# Nanobody edits at an arginine-centred site on a cupin domain

An arginine on a strand of the target, next to a patch of nonpolar side chains, was the landmark of this site. The target was an (S)-ureidoglycine aminohydrolase cupin domain-containing protein (possibly just one domain of it), and the binder was a 119-residue nanobody. All structures and binding effects were computed, not measured.

Target sequence: MPGLIRKSFDSPEETRPFEDGKGQLQLVHMEGGGVGRATFEPGWKWSEHVKPIAQTDSCQAAHKGYFVSGRMKVVMDDGEEMEYGPGDFAVIPPGHDAWTVGDEACVVIDWQGFSDYAKR

Starting nanobody: QVQLVESGGGLVQAGGSLRLSCTASGRTSSLAMVAWFRQAPGKEREFLATVLRGGGRTYYMDSVKGRFTISRDKGKNTVYLQMDSLKPEDTAVYYCTAAKHWFGPYDYWGQGTQVTVSS

Computed backbone of the complex, before any changes:
């Protein structure tokens, strides 16, 4: 029978590092999908460090997340923009660029981008 | 829209080698990365390695780094997993997977190929 389950981002099931040492995404699989902890180092920018892999002009992933620490600016394709910081819950629709603001790493927990992670 | 087919599994002695192949068909230009997972009986699926689109960067979990090599045949929509120095604990069903987005889940999964490593 399933019982209590514990997993930790300190022992992730997958890690995806960003280019140039600009951070990483750590993933765990939970019942019903995955949850990620993304660490965005100072100087990280989606259009610089992710765009070369993504094949799109902007990020097409939808995000629901919680900002643990640091700050991030998000700019939508239509020009709408918002800066997020510690304690914020965020909904970020497809079609955006984003970057870390300031000298501290931005740490975000994201559960929508991975809702189907490793399902089978 | 994308189908993935693994091949190359089988029975091998400990210390031996196998090369798995994953051939993709359909709208393969939309894929950002291809990865290999495995699942041993009674265990959760385990991520092993990935190869990214573009420059072909690779990433490996520590459990297989140095023993397994993921590579891509640019012209044939085929990704390989070369498995060397195999151990009995490598016995599992191996799955090819692919993701449309780097910041997203693996959207497509093959049916799996069995690898059995005898002592």
């Amino acid at each position: 029978m399933p019982g209590l389950i514990r997993k930790s981002f300190d022992s992730p099931e997958e890690t995806r590092p960003f280019e140039d040492g600009k951070g990483q995404l750590q993933l765990v699989h939970m019942e019903g999908g995955g949850v990620g902890r993304a660490t965005f180092e100072p100087g990280w920018k989606w259009s610089e460090h992710v765009k070369p892999i993504a094949q799109t002009d902007s990020c097409q992933a939808a995000h629901k997340g919680y900002f643990v620490s640091g700050r991030m600016k998000v700019v939508m394709d239509d020009g709408e923009e918002m800066e997020y910081g510690p304690g914020d819950f965020a909904v970020i629709p497809p079609g955006h660029d984003a970057w870390t603001v300031g000298d501290e790493a931005c740490v975000v927990i994201d559960w929508q981008g991975f809702s189907d992670y490793a399902k089978r | 829209q994308v189908q993935l087919v693994e091949s190359g599994g089988g029975l091998v002695q400990a210390g031996g080698s196998l090369r798995l192949s994953c051939t993709a068909s359909g709208r393969t230009s939309s894929l950002a990365m291809v990865a290999w997972f495995r699942q041993a009986p009674g265990k959760e699926r385990e991520f092993l390695a990935t190869v990214l689109r573009g420059g072909g960067r690779t990433y490996y979990m520590d459990s297989v780094k140095g023993r397994f090599t993921i590579s891509r045949d640019k012209g044939k929509n085929t990704v390989y997993l070369q498995m060397d120095s195999l151990k009995p604990e490598d016995t599992a069903v191996y799955y090819c997977t692919a993701a449309k987005h780097w910041f997203g889940p693996y959207d497509y999964w093959g049916q799996g190929t069995q690898v059995t490593v005898s002592s």

Numbering is sequential along each chain, with no antibody scheme. That arginine, Arg16, initially hydrogen-bonded to the backbone of the binder's Trp102 and Gly104 in CDR3. Between them, Phe103 reached into the nonpolar patch. Each round started from the best design so far, called the working design.

## Round 1: A32V + L52I + W102Y

Predicted affinity was essentially unchanged. In CDR1, Val32 rested against the target's Ile53 and Ala54, where alanine had only grazed Ile53. In CDR2, Ile52 met the target's Ile53 just as leucine had. Tyr102 gave up tryptophan's contact with target Leu25 but added a hydrogen bond to the backbone of Pro17. These gains and losses may have cancelled, and the edits were not kept.

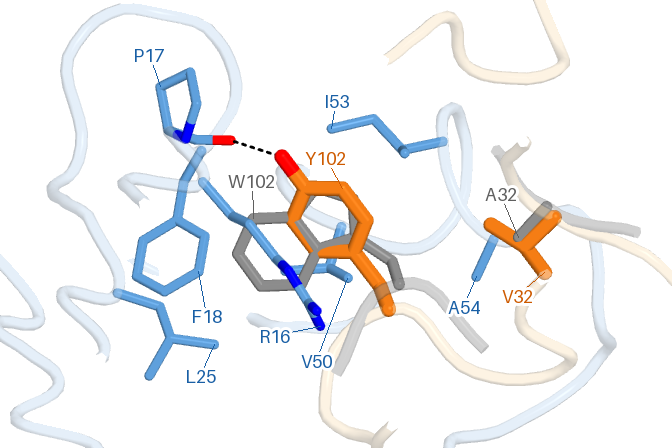
W102Y and A32V near target Arg16, Pro17 and Ile53, with old side chains gray, new ones orange and target residues blue. These views use one predicted model apiece and draw its polar contacts as dashes; the text follows the consensus of the predictions, so the two can differ.

## Round 2: S29L + M33Q + W102Q

This set was predicted to weaken binding greatly and was dropped. Trp102 had covered the target's Arg16, Phe18, Leu25, Val50 and Ile53. Gln102 kept the backbone hydrogen bond to Arg16, but its side chain lay only against Phe18. In CDR1, Gln33 hardly reached Arg16 and Leu29 found no lasting partner. Replacing a broad ring with a polar amide probably cost the most, though the edits were not separated.

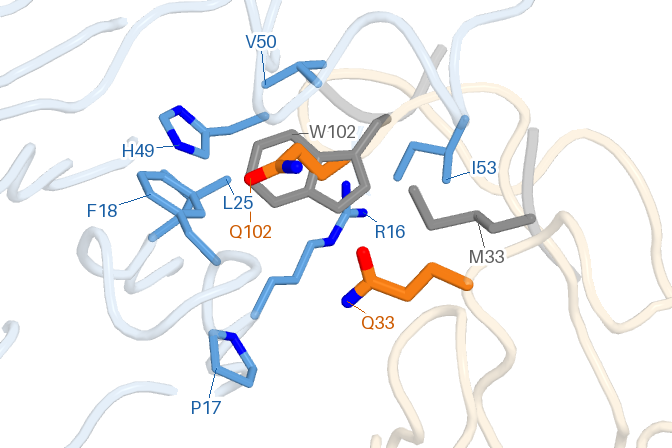
W102Q and M33Q beside target Arg16, Phe18, Val50 and Ile53.

## Round 3: F103M

Predicted affinity was lower. Phe103 had nestled among the target's Leu25, Ala38, Phe40, His63, Asp110 and Phe114, whereas Met103 retained only Phe114. The slimmer side chain apparently filled this pocket poorly in this pose. A salt bridge from framework Glu44 to target Lys7 also disappeared. Phenylalanine stayed.

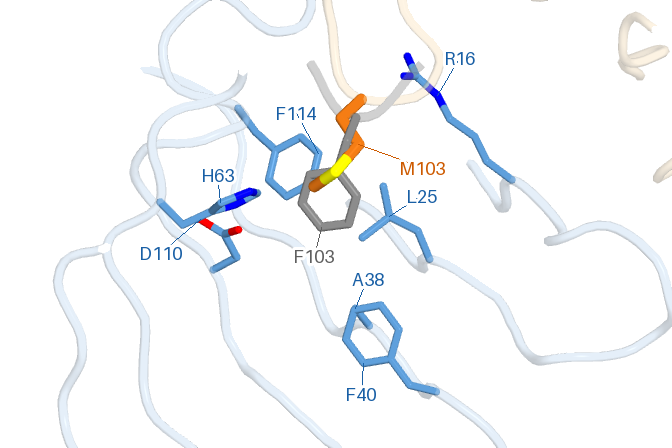
F103M among target Leu25, Phe40, His63 and Phe114.

## Round 4: A32G + H101T + G104P

These edits were expected to reduce affinity sharply and were discarded. No reliable binding pose emerged, so the new contacts are unknown. The binder's Ala32 and His101 had touched the target only lightly, but Gly104 had hydrogen-bonded to Arg16. Proline restricts the backbone and may have distorted that part of CDR3.

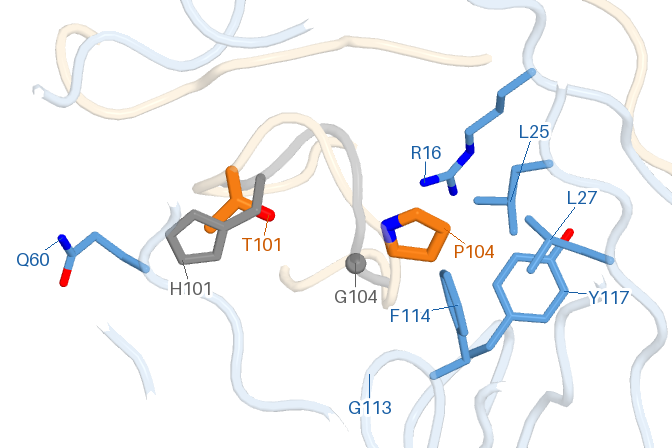
G104P and H101T, overlaid on the earlier pose, near target Arg16, Gln60 and Phe114.

## Round 5: W102Y

On its own, this edit left predicted affinity about level. Tyr102 preserved the contacts with target Arg16, Phe18, Val50 and Ile53, lost Leu25, and added hydrogen bonds to the backbone of Arg16 and Pro17. The polar gain seemingly made up for the smaller ring. The working design kept tryptophan.

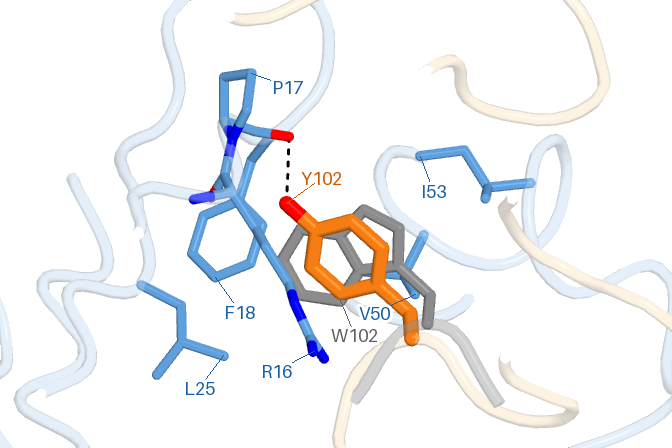
W102Y beside target Arg16, Pro17, Phe18, Val50 and Ile53.

## Round 6: L52I + R57K + W102F

Predicted binding neither strengthened nor weakened appreciably. Phe102 reproduced tryptophan's contacts and also reached target Pro17, as did Ile52. In CDR2, Lys57 lay against Pro17 and lacked arginine's salt bridge to target Glu19. The result suggested that position 102 accepts several aromatic rings, and that the salt bridge was either dispensable or compensated. Nothing was carried forward.

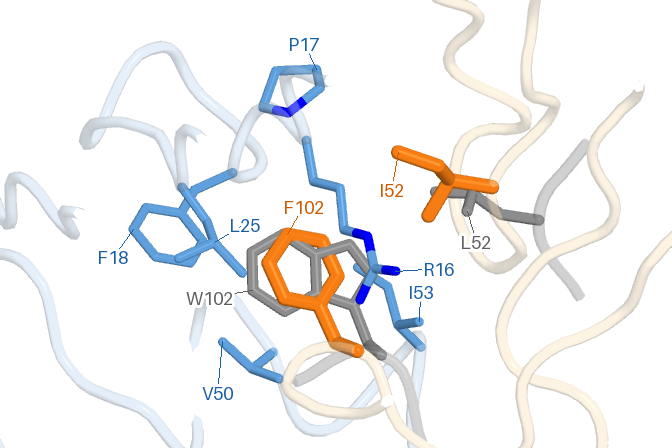
W102F and L52I around target Pro17, Phe18 and Ile53.

## Round 7: R57F + Y59F + Y106I

Predicted affinity was far lower, and the variant was rejected. It could not be placed on the target with confidence. The edits removed Arg57's charge pairing with target Glu19, the hydroxyl of Tyr59 near target Thr15 and Pro17, and Tyr106's hydrogen bond to target Glu14. Purely nonpolar groups plausibly suited this acidic stretch badly, but no single edit could be blamed.

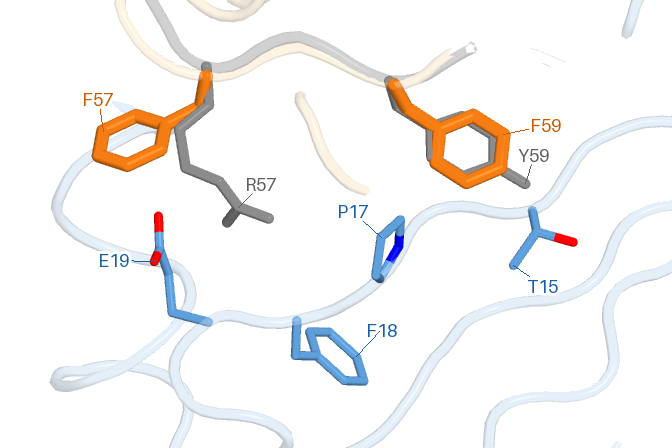
R57F and Y59F, overlaid on the earlier pose, along target Thr15, Pro17 and Glu19.

## Round 8: S30R

This edit made little difference to predicted affinity. Neither serine nor arginine at this CDR1 position held a persistent contact with the target, so the added charge apparently had nothing to pair with. Serine was retained.

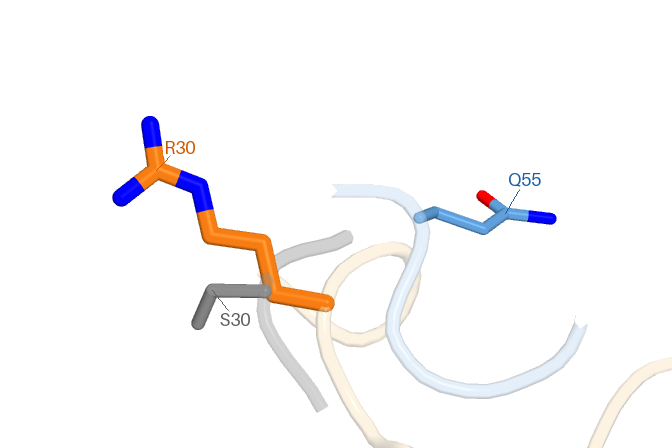
S30R with target Gln55.

## Round 9: S29D + Y59F + G104L

The combination was predicted to weaken binding severely and was set aside. It yielded no trustworthy pose. The binder's Ser29 had only brushed target Gln55, and Y59F removed just a hydroxyl. Leu104 was a natural suspect, since it added bulk where the loop backbone met target Arg16, although the other edits could have contributed.

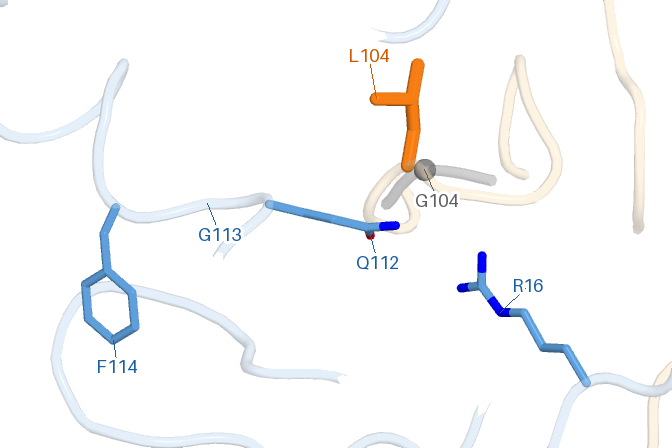
G104L near target Arg16, Gln112, Gly113 and Phe114.

## Round 10: A32V + W102Y + F103M

Together these were expected to enhance affinity, and they became the working design. The nanobody shifted on the target. Met103 now lay against the target's Phe18, Phe40, Val50 and His63, while Tyr102 hydrogen-bonded to Arg16 and the backbone of Pro17. Val32 only skimmed target Ile53 and Ala54. New contacts joined framework Phe37 to target His29, His101 to target Ala61, and Pro105 to target Gln112. The binder's Glu44 also moved away from the like charge of target Glu13.

Alone, F103M had lowered predicted affinity and W102Y had been neutral. The benefit therefore seemed to depend on the combination, perhaps because flexible methionine fitted the pocket better in the shifted pose.

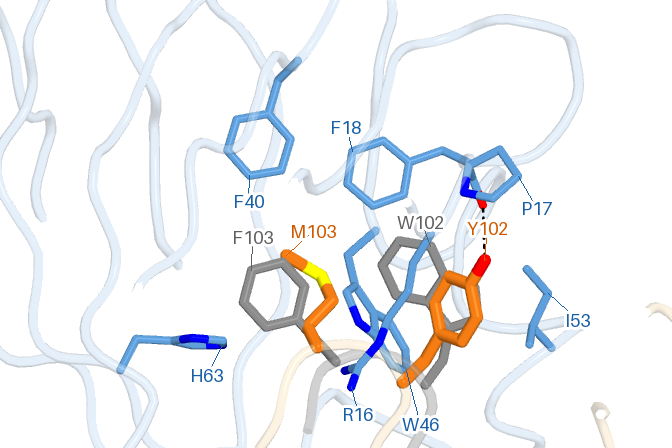
F103M and W102Y among target Arg16, Phe18, Phe40, Ile53 and His63.

## Round 11: G104T + P105I + Y106S

Predicted affinity fell steeply, so the working design stood. No dependable pose was found. In the binder, Gly104 had bonded to target Arg16, Pro105 had leaned on Gln112, and Tyr106 had hydrogen-bonded to Glu14 and Arg16. The edits probably reshaped the loop, and serine was likely too short to replace tyrosine's bonds.

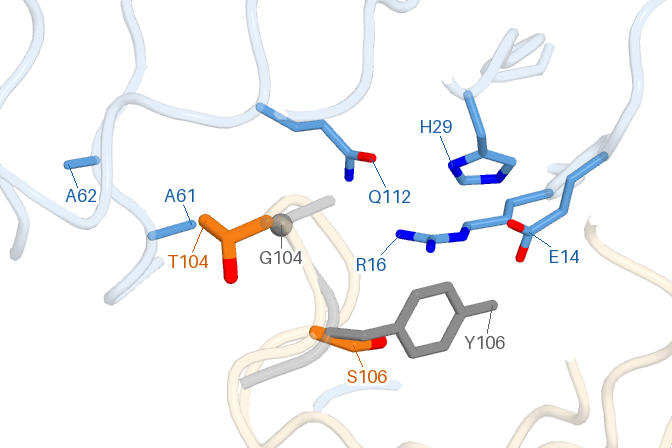
Y106S and G104T, overlaid on the earlier pose, near target Glu14, Arg16 and Gln112.

## Round 12: H101Q + Y102D + G104T

This trio was expected to reduce affinity drastically and was not adopted. Its placement was too uncertain to read contacts from. His101 had rested on target Gln60 and Ala61, and Tyr102 had covered Pro17, Val50 and Ile53. A small, charged aspartate would be a poor match for that nonpolar surface, but the loss of Gly104 clouded any attribution.

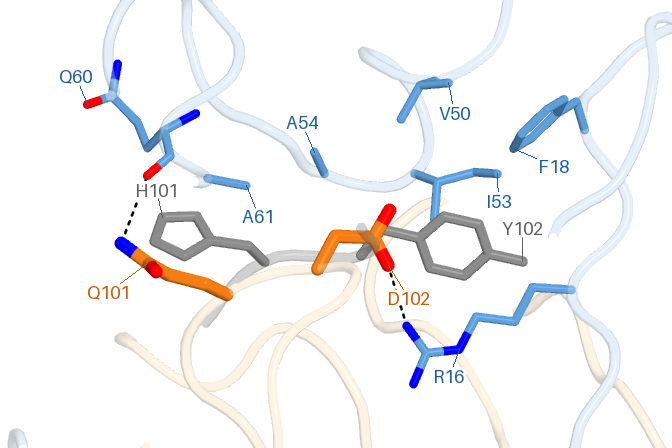
Y102D and H101Q near target Arg16, Val50, Ile53, Gln60 and Ala61.

## Round 13: H101Q + M103Y + G104V

Predicted affinity was much lower, and the edits were left behind. The pose moved, and Gln101 lost target Gln60 and Ala61. Tyr103 kept target Phe18 and His63 but traded Phe40 and Val50 for Leu25 and Cys59. The binder's Phe37 and Pro105 lost their partners, and Glu44 again approached target Glu13. Val104 still made the backbone hydrogen bond to Arg16, so that bond alone was evidently not enough.

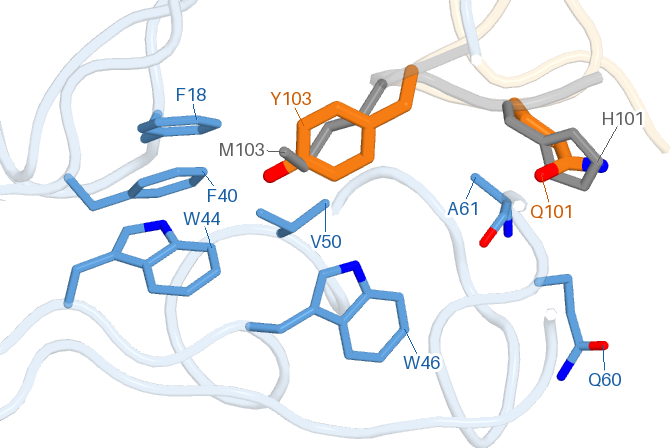
M103Y and H101Q near target Phe18, Phe40, Val50, Gln60 and Ala61.

## Round 14: G104W

This single edit was predicted to weaken binding dramatically, and glycine stayed. No credible pose remained to show the backbone bond to target Arg16. Unlike the earlier sets, this variant isolated position 104. Every replacement tried there belonged to a much poorer variant, suggesting tight space or a backbone shape that favors glycine.

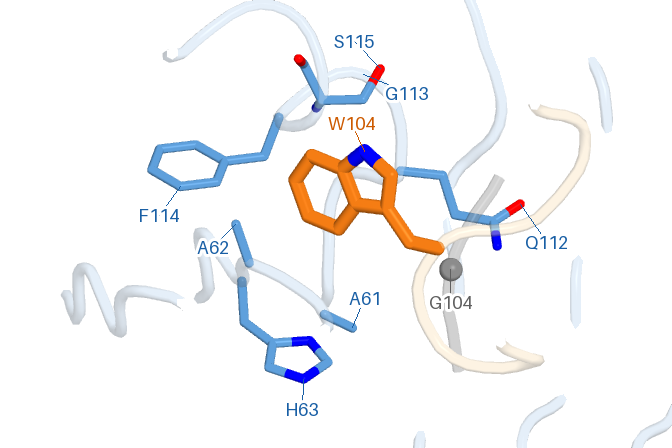
G104W, overlaid on the earlier pose, beside target His63, Gln112, Gly113 and Phe114.

## Round 15: G56D

Predicted affinity was higher, and Asp56 joined the working design. Neither residue at this CDR2 position made a stable contact with the target, so the contacts did not explain the gain. An effect on loop shape or overall charge was possible.

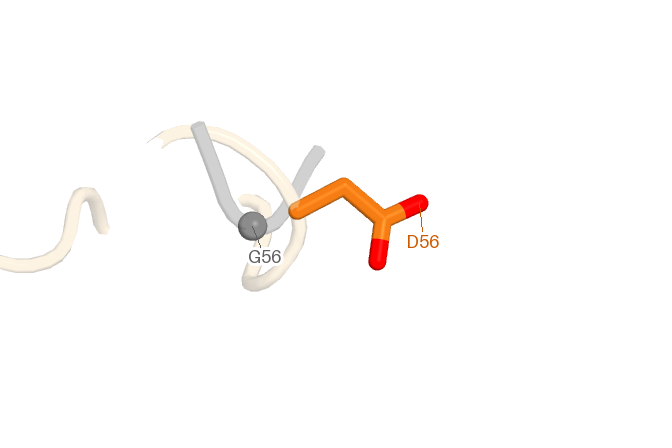
G56D, with no target residue near enough to be drawn.

## Round 16: M33L + G54A + G55N

These edits were predicted to strengthen binding and were kept. Leu33 lay against target Arg16 as methionine had. In CDR2, where neither glycine had held a contact, the binder's Ala54 now met target Ile53 and Gln55, and Asn55 lightly touched Glu19 and Ile53. Framework Glu44 regained its salt bridge to target Lys7, while Met103 lost Val50. The added methyl at position 54 was a plausible contributor but was not tested alone.

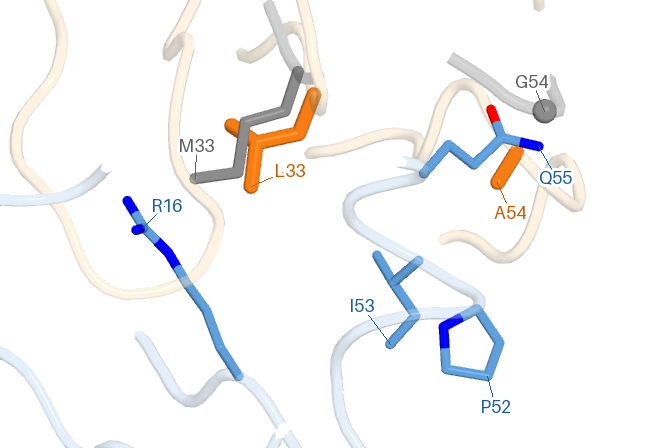
G54A and M33L near target Arg16, Ile53 and Gln55.

## What the predictions favor at this site

The best design overall carried A32V + M33L + G54A + G55N + G56D + W102Y + F103M. Its predicted affinity was far higher than the starting nanobody's, and its interface was modelled with confidence.

Final nanobody: QVQLVESGGGLVQAGGSLRLSCTASGRTSSLVLVAWFRQAPGKEREFLATVLRANDRTYYMDSVKGRFTISRDKGKNTVYLQMDSLKPEDTAVYYCTAAKHYMGPYDYWGQGTQVTVSS

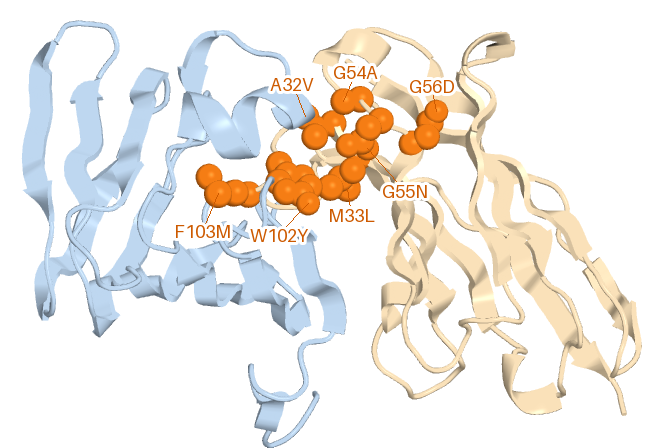
The final complex, with the target pale blue, the binder pale orange and side chains that differ from the start as orange spheres.

The predictions favored a CDR3 whose backbone met target Arg16 at positions 102 and 104, with glycine at 104. Position 102 suited an aromatic ring over target Val50 and Ile53. Position 103 suited a nonpolar side chain against target Phe40 and His63: phenylalanine in the starting context, and methionine alongside Val32 and Tyr102.

Around this core, the favored design placed the binder's Val32, Leu52 and Ala54 against target Ile53, and Leu33 against Arg16. It paired Tyr106 with target Glu14, Arg57 with Glu19, and Glu44 with Lys7. The clearest thing to avoid was bulk at position 104. Nonaromatic polar residues at 102 and loss of the tyrosines at 59 or 106 also looked unfavorable, though those were only tried alongside other edits.